# Designing a minibinder against a bacterial transposase

The target is a bacterial transposase, or possibly one domain of it.

Target sequence: MFRLDDTLTVYLHRPAIDFRMGINGLAILVEQALGMNPFAAAVYVFSNRRRNRVKILGWDRNGFWLMMKRLEQDRFIWPDEAVVPTLTVEQLHWLLDGIDLAVTQRHPHRFYERVA

Starting binder, 78 residues: PSGRDRLQERQMEILGDYSDQMSESDLEEMILVIGAILREFKAAGYEPMSEEETQKLIDEHAQEFENRAKEVIEESKQ

The predicted pose of the binder on its target:
Amino acid sequence: MFRLDDTLTVYLHRPAIDFRMGINGLAILVEQALGMNPFAAAVYVFSNRRRNRVKILGWDRNGFWLMMKRLEQDRFIWPDEAVVPTLTVEQLHWLLDGIDLAVTQRHPHRFYERVA
Amino acid sequence: PSGRDRLQERQMEILGDYSDQMSESDLEEMILVIGAILREFKAAGYEPMSEEETQKLIDEHAQEFENRAKEVIEESKQ
């Protein structure tokens, strides 16, 4: 399983993107549209209009990697706030599991019973 | 949210409405256009402006972006 460093900053791109965009297109988007550094110690998280796919762009020393996850029957619950809100790595994993982050924010991250 | 962020969000929404009519290279061109128009927007703004002035600039630059998208689609048909 892919594991993200807990110290990384996670930037969530709220507007949907066309998923034909690969590493080059997304890095250009980060630099030109977001005004951010695609080589930073951060990951940039994108979704499609249907909200059933996620791409995560990250720079690691000498190259970009791009990870994609597709939900087969459900949709990601995408935050409806600022264009590029930040998340913790823990919040990103909840988002990737289909959890509604708004609900977890109101209930101070208590998921003791989710093991079952 | 800043005027820049509002304009950027509008540009992404507009691009989404036209993306089905664009090739991959057209999409990459439009991403570069987003950046260029955001730089124009920043250059057109100065000292604190009223909300009315800010929204007018946003609307003008969003219209410029949409016009460019239509041009790119038309050029692709030739």

The site runs from the target's strand residue H13 through a loop, R14 to M21, onto a helix carrying I28, L29, Q32, A33 and L34. R49 joins from another loop. Binder helix 1 mainly faces the strand and loops, while helix 2 reaches from D18 across the target helix.

All structures and binding changes here are computed predictions, with nothing measured at the bench. Each step makes one swap in the baseline, the best design so far.

## Step 1: L27Y

Binder L27, in helix 2, rests against target D18. With tyrosine here, the modelled interaction gets stronger, and L27Y enters the baseline. Y27 keeps that contact, hydrogen-bonds to the D18 backbone and reaches target M21. A ring tipped with a hydroxyl probably suits this mix of nonpolar surface and exposed backbone.

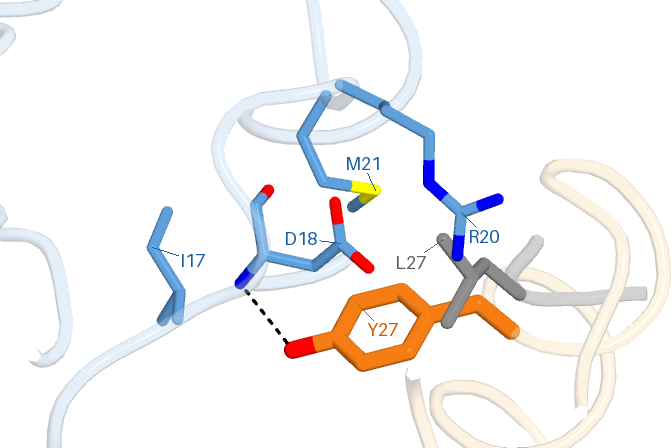
L27Y, with the old side chain in gray, the new in orange, and target I17, D18, R20 and M21 in blue. Throughout, dashed lines are the polar contacts of just the one model drawn; the discussion ignores those that don't recur across predictions.

## Step 2: I31H

Binder I31, a turn further along, sits against target M21, I28 and L29. Histidine makes the modelled interaction much weaker. The binder can no longer be placed reliably, perhaps because a polar ring fits poorly into this hydrophobic patch.

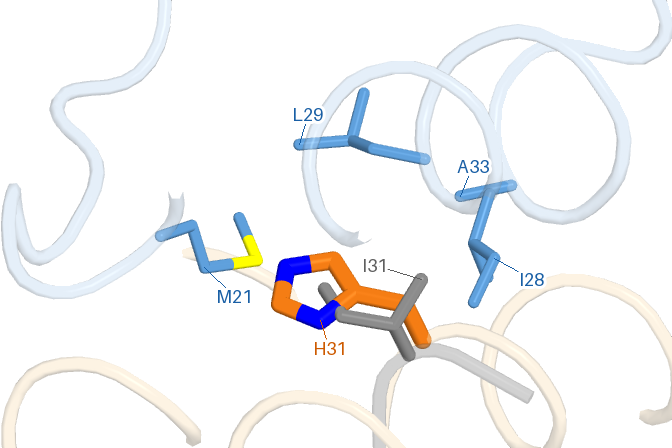
I31H beside target M21, I28, L29 and A33.

## Step 3: I34R

In binder helix 2, I34 covers target A33. The modelled interaction gets far weaker with arginine, and the binding arrangement becomes uncertain. Alanine's methyl group cannot compensate a charge, which is a likely cause.

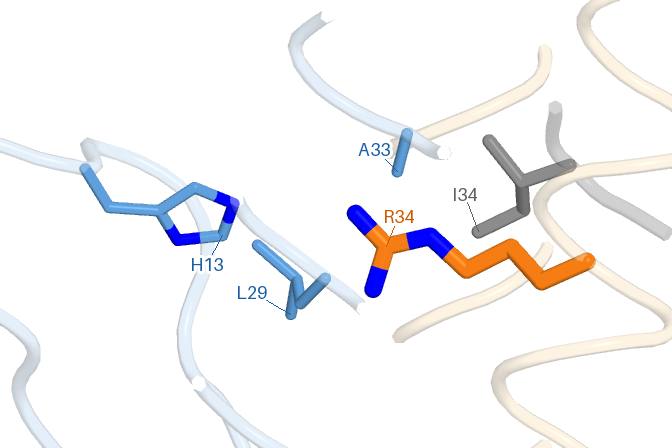
I34R near target H13, L29 and A33.

## Step 4: I34K

Lysine now replaces the same isoleucine over target A33. The result is a much weaker modelled interaction, with no dependable placement. Both long, positive side chains fare badly, suggesting a need for compact, nonpolar packing.

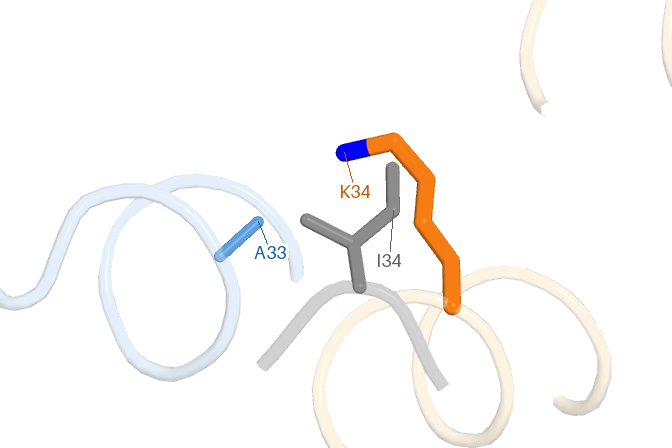
I34K next to target A33.

## Step 5: I31G

Glycine removes the binder side chain that meets target M21, I28 and L29. The modelled interaction weakens sharply, leaving the binder's position unresolved. Glycine may loosen the helix, but lost hydrophobic packing would explain the histidine result too.

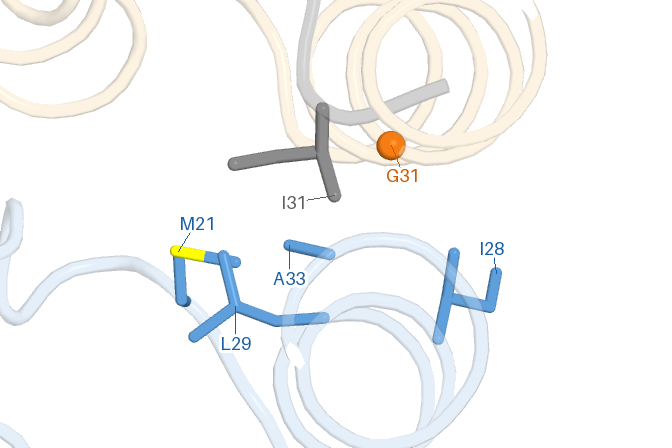
I31G with target M21, I28, L29 and A33.

## Step 6: E24D

Binder E24, early in helix 2, lies against target R20 in the baseline. Shortening it to aspartate makes the modelled interaction much weaker, even though D24 forms a salt bridge with R20. Elsewhere, binder D20 comes close to the like-charged target D18, and helix 1 loses contacts with target H13, P15 and L34. The shorter reach may pull the binder out of position.

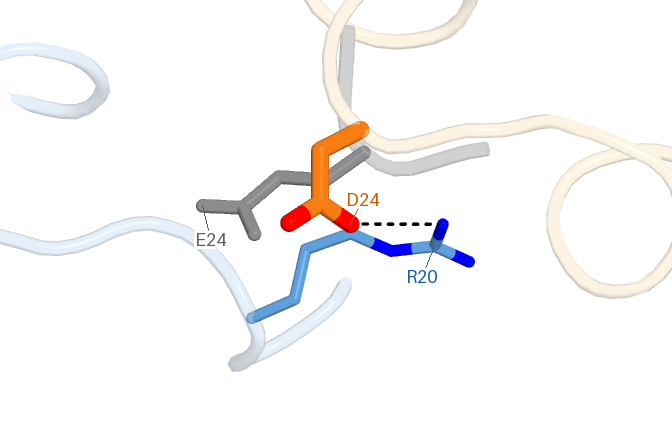
E24D beside target R20.

## Step 7: L38F

Binder L38, in helix 2, only grazes target A33. Phenylalanine leaves the modelled interaction about the same, so leucine stays. The ring finds no lasting contact, suggesting that this position lies at the interface's edge.

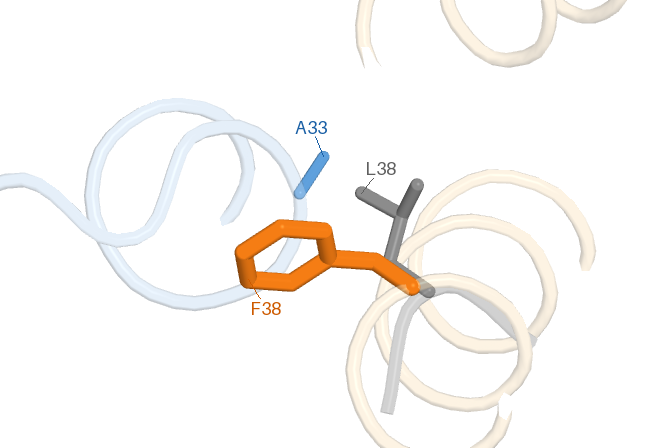
L38F near target A33.

## Step 8: E9I

In binder helix 1, E9 forms a salt bridge with target R14 and touches P15. The modelled interaction hardly changes with isoleucine, and the baseline keeps E9. I9 instead meets target V83, so nonpolar packing may offset the lost charge pair.

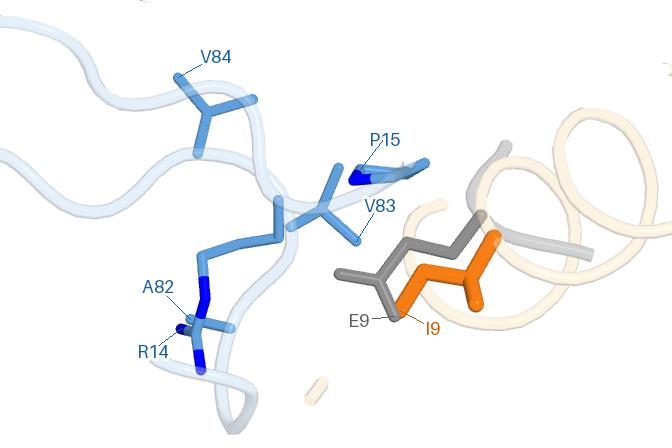
E9I among target R14, P15, A82, V83 and V84.

## Step 9: R4F

Binder R4, near the start of helix 1, hydrogen-bonds to the target backbone at A33 and L34. With phenylalanine, the modelled interaction holds level, and the swap is set aside. F4 has no stable partner, so those hydrogen bonds apparently contribute little.

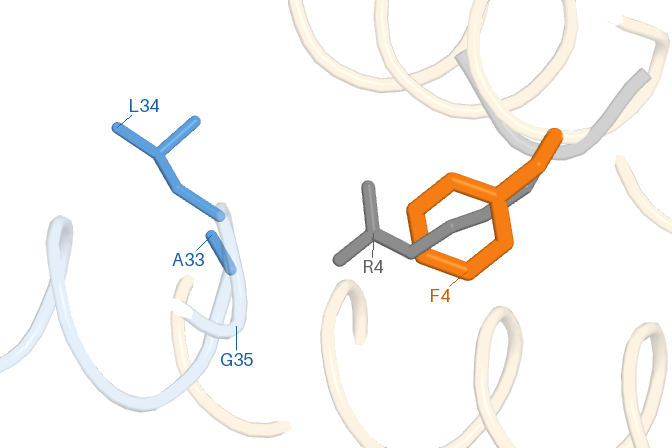
R4F with target A33, L34 and G35.

## Step 10: M22L

M22, in the loop between binder helices 1 and 2, hydrogen-bonds through its backbone to target R20. Leucine makes no appreciable difference to the modelled interaction and is not kept. The bond persists, plausibly because it does not involve the swapped side chain.

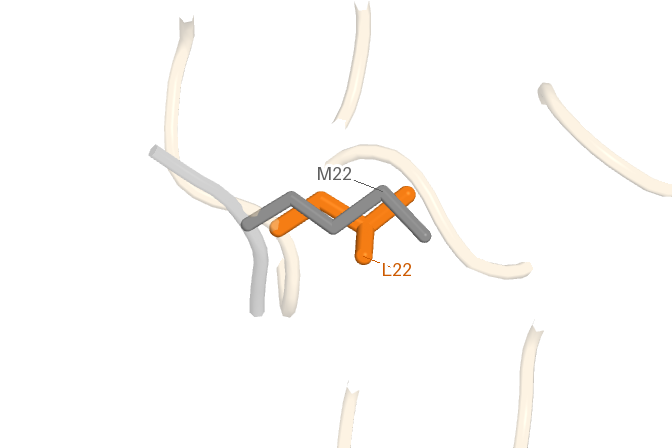
M22L, with no target residue near enough to draw.

## Step 11: S19D

Binder S19, in helix 1, also uses its backbone to bond to target R20. The modelled interaction gets weaker with aspartate. That bond survives, but the new carboxylate sits near target D18, making charge repulsion the likely cost.

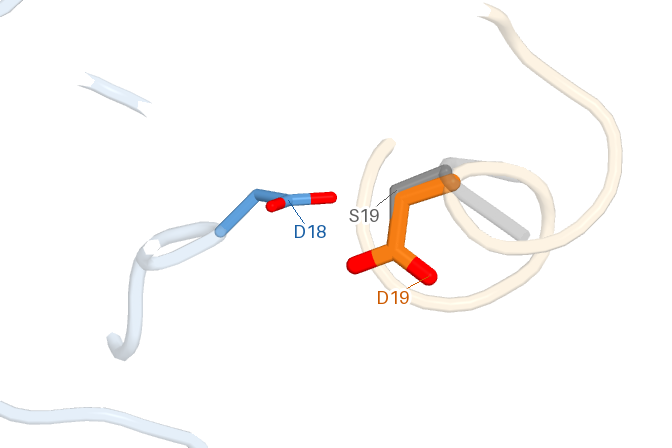
S19D beside target D18.

## Step 12: E24N

Asparagine replaces binder E24 where it leans on target R20. This weakens the modelled interaction, although N24 still touches R20 and adds a hydrogen bond. Asparagine and aspartate are both shorter than glutamate, so reach may matter, but the contacts alone do not explain the loss.

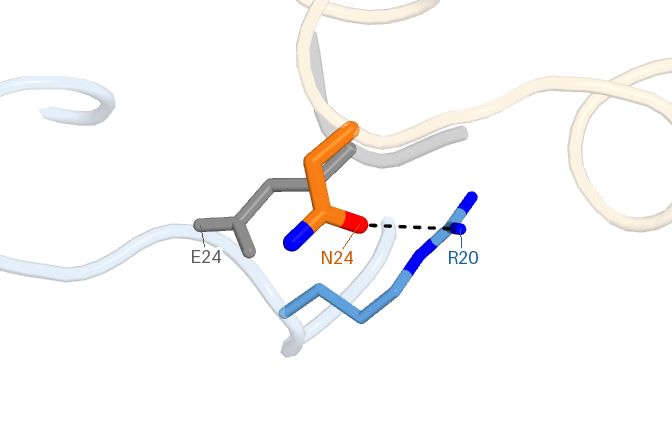
E24N next to target R20.

## Step 13: M12F

Binder M12, in helix 1, nestles against target H13, P15 and I17. Phenylalanine strengthens the modelled interaction, and M12F is carried forward. F12 retains those neighbors and also reaches target L29. The broad, rigid ring probably fills this largely nonpolar space more completely. Nearby, binder Q8 shifts its hydrogen bond from target H13 to the A33 backbone, and binder R4 lets go of that backbone.

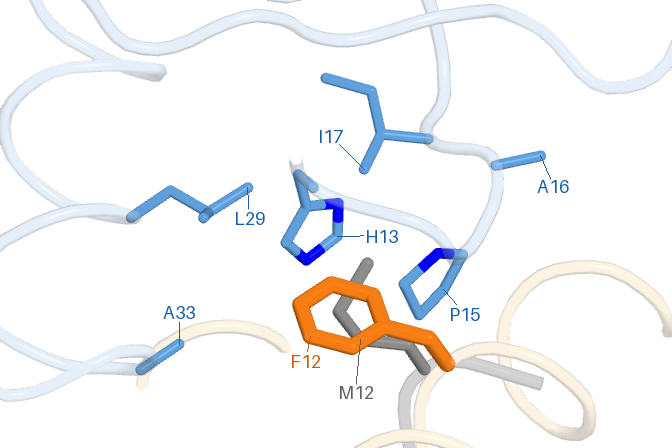
M12F among target H13, P15, A16, I17, L29 and A33.

## Step 14: Y27Q

Binder Y27 contacts target D18 and M21 and bonds to the D18 backbone. On swapping to glutamine, the modelled interaction becomes far weaker. Q27 still touches and hydrogen-bonds to D18, but M21 is lost, and binder D20 approaches D18's negative charge. Leucine also misses M21, which suggests that tyrosine's advantage lies in spanning both target residues.

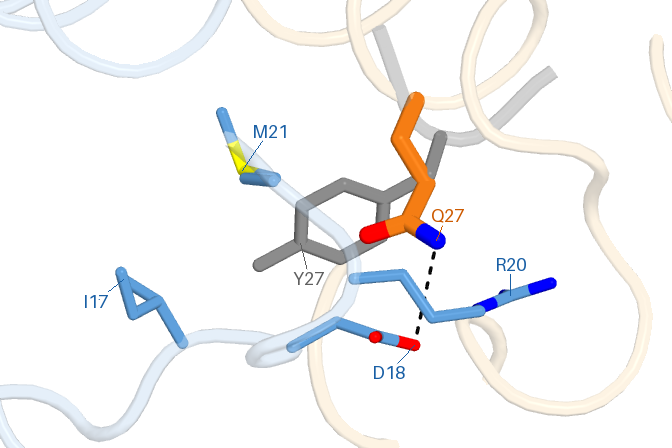
Y27Q with target I17, D18, R20 and M21.

## Step 15: R4L

In the current baseline, binder R4 merely brushes target A33, L34 and G35. The modelled interaction is essentially unchanged by leucine, so R4 remains. Like phenylalanine, L4 makes no persistent contact, consistent with a peripheral position.

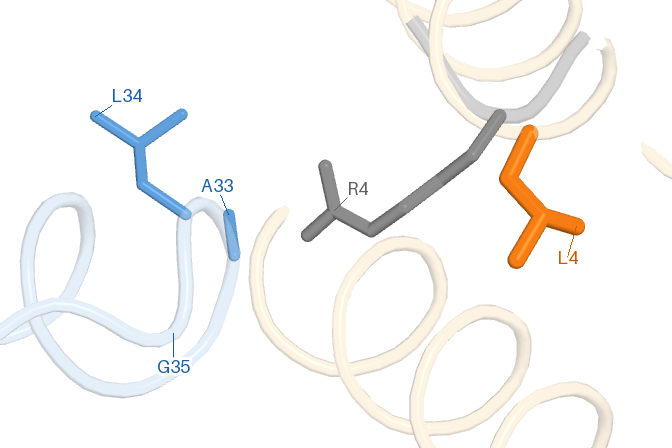
R4L near target A33, L34 and G35.

## Step 16: Q8Y

Binder Q8, in helix 1, hydrogen-bonds to the backbone of target A33. The modelled interaction gets stronger with tyrosine, and Q8Y joins the baseline. Y8 hydrogen-bonds to target H13 and lies against H13, P15, A33, L34 and V83, while binder D5 also meets V83. The ring likely covers nonpolar surface that glutamine leaves open, while still offering histidine a polar partner.

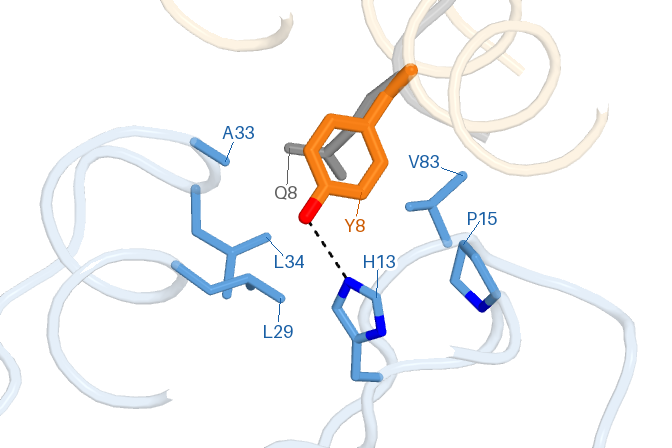
Q8Y among target H13, P15, L29, A33, L34 and V83.

## Step 17: G35Y

Binder G35, in helix 2, makes only glancing contact with target Q32 and A33. Tyrosine gives a weaker modelled interaction, so glycine stays. Y35 does press against both residues, so the contacts offer no clear explanation; its bulk may disturb how the helices fit together.

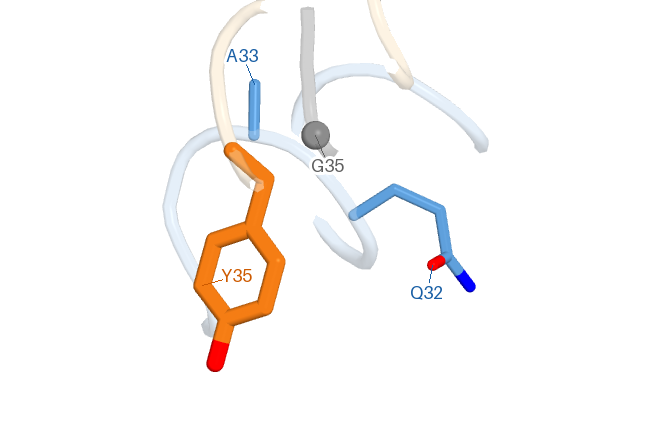
G35Y beside target Q32 and A33.

## The final design: L27Y+M12F+Q8Y

The best design combines L27Y+M12F+Q8Y. Its modelled interaction is much stronger than that of the starting binder, and its interface is predicted with confidence.

Final sequence: PSGRDRLYERQFEILGDYSDQMSESDYEEMILVIGAILREFKAAGYEPMSEEETQKLIDEHAQEFENRAKEVIEESKQ

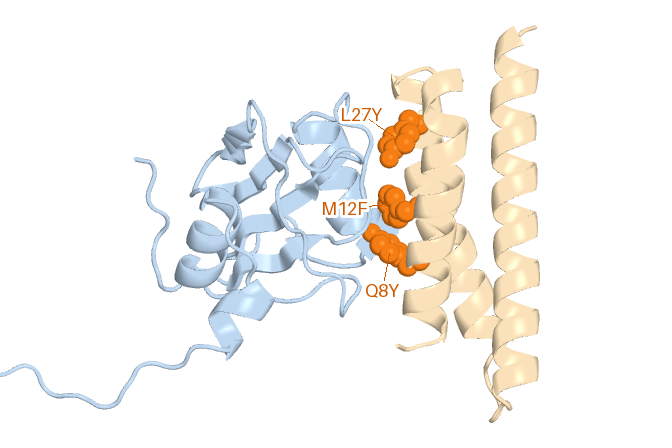
The whole final complex, with the target pale blue, the binder pale orange and the side chains changed from the start as orange spheres.

## What this target wants from a binder

The predictions favor aromatic side chains where they can span several target residues. On binder helix 1, Y8 combines nonpolar packing with a hydrogen bond to target H13, and F12 reaches from target H13, P15 and I17 to L29. On helix 2, Y27 links the target's D18 backbone with M21, while I31 and I34 supply hydrophobic contact with target L29 and A33. Beside target R20, glutamate at binder position 24 is preferred over its shorter relatives.

Binder positions 4, 9, 22 and 38 tolerate the swaps tried without gaining from them. The predictions argue against histidine or glycine at 31, positive charge at 34, glutamine at 27, a bulky ring at 35, and negative charge at 19, close to target D18.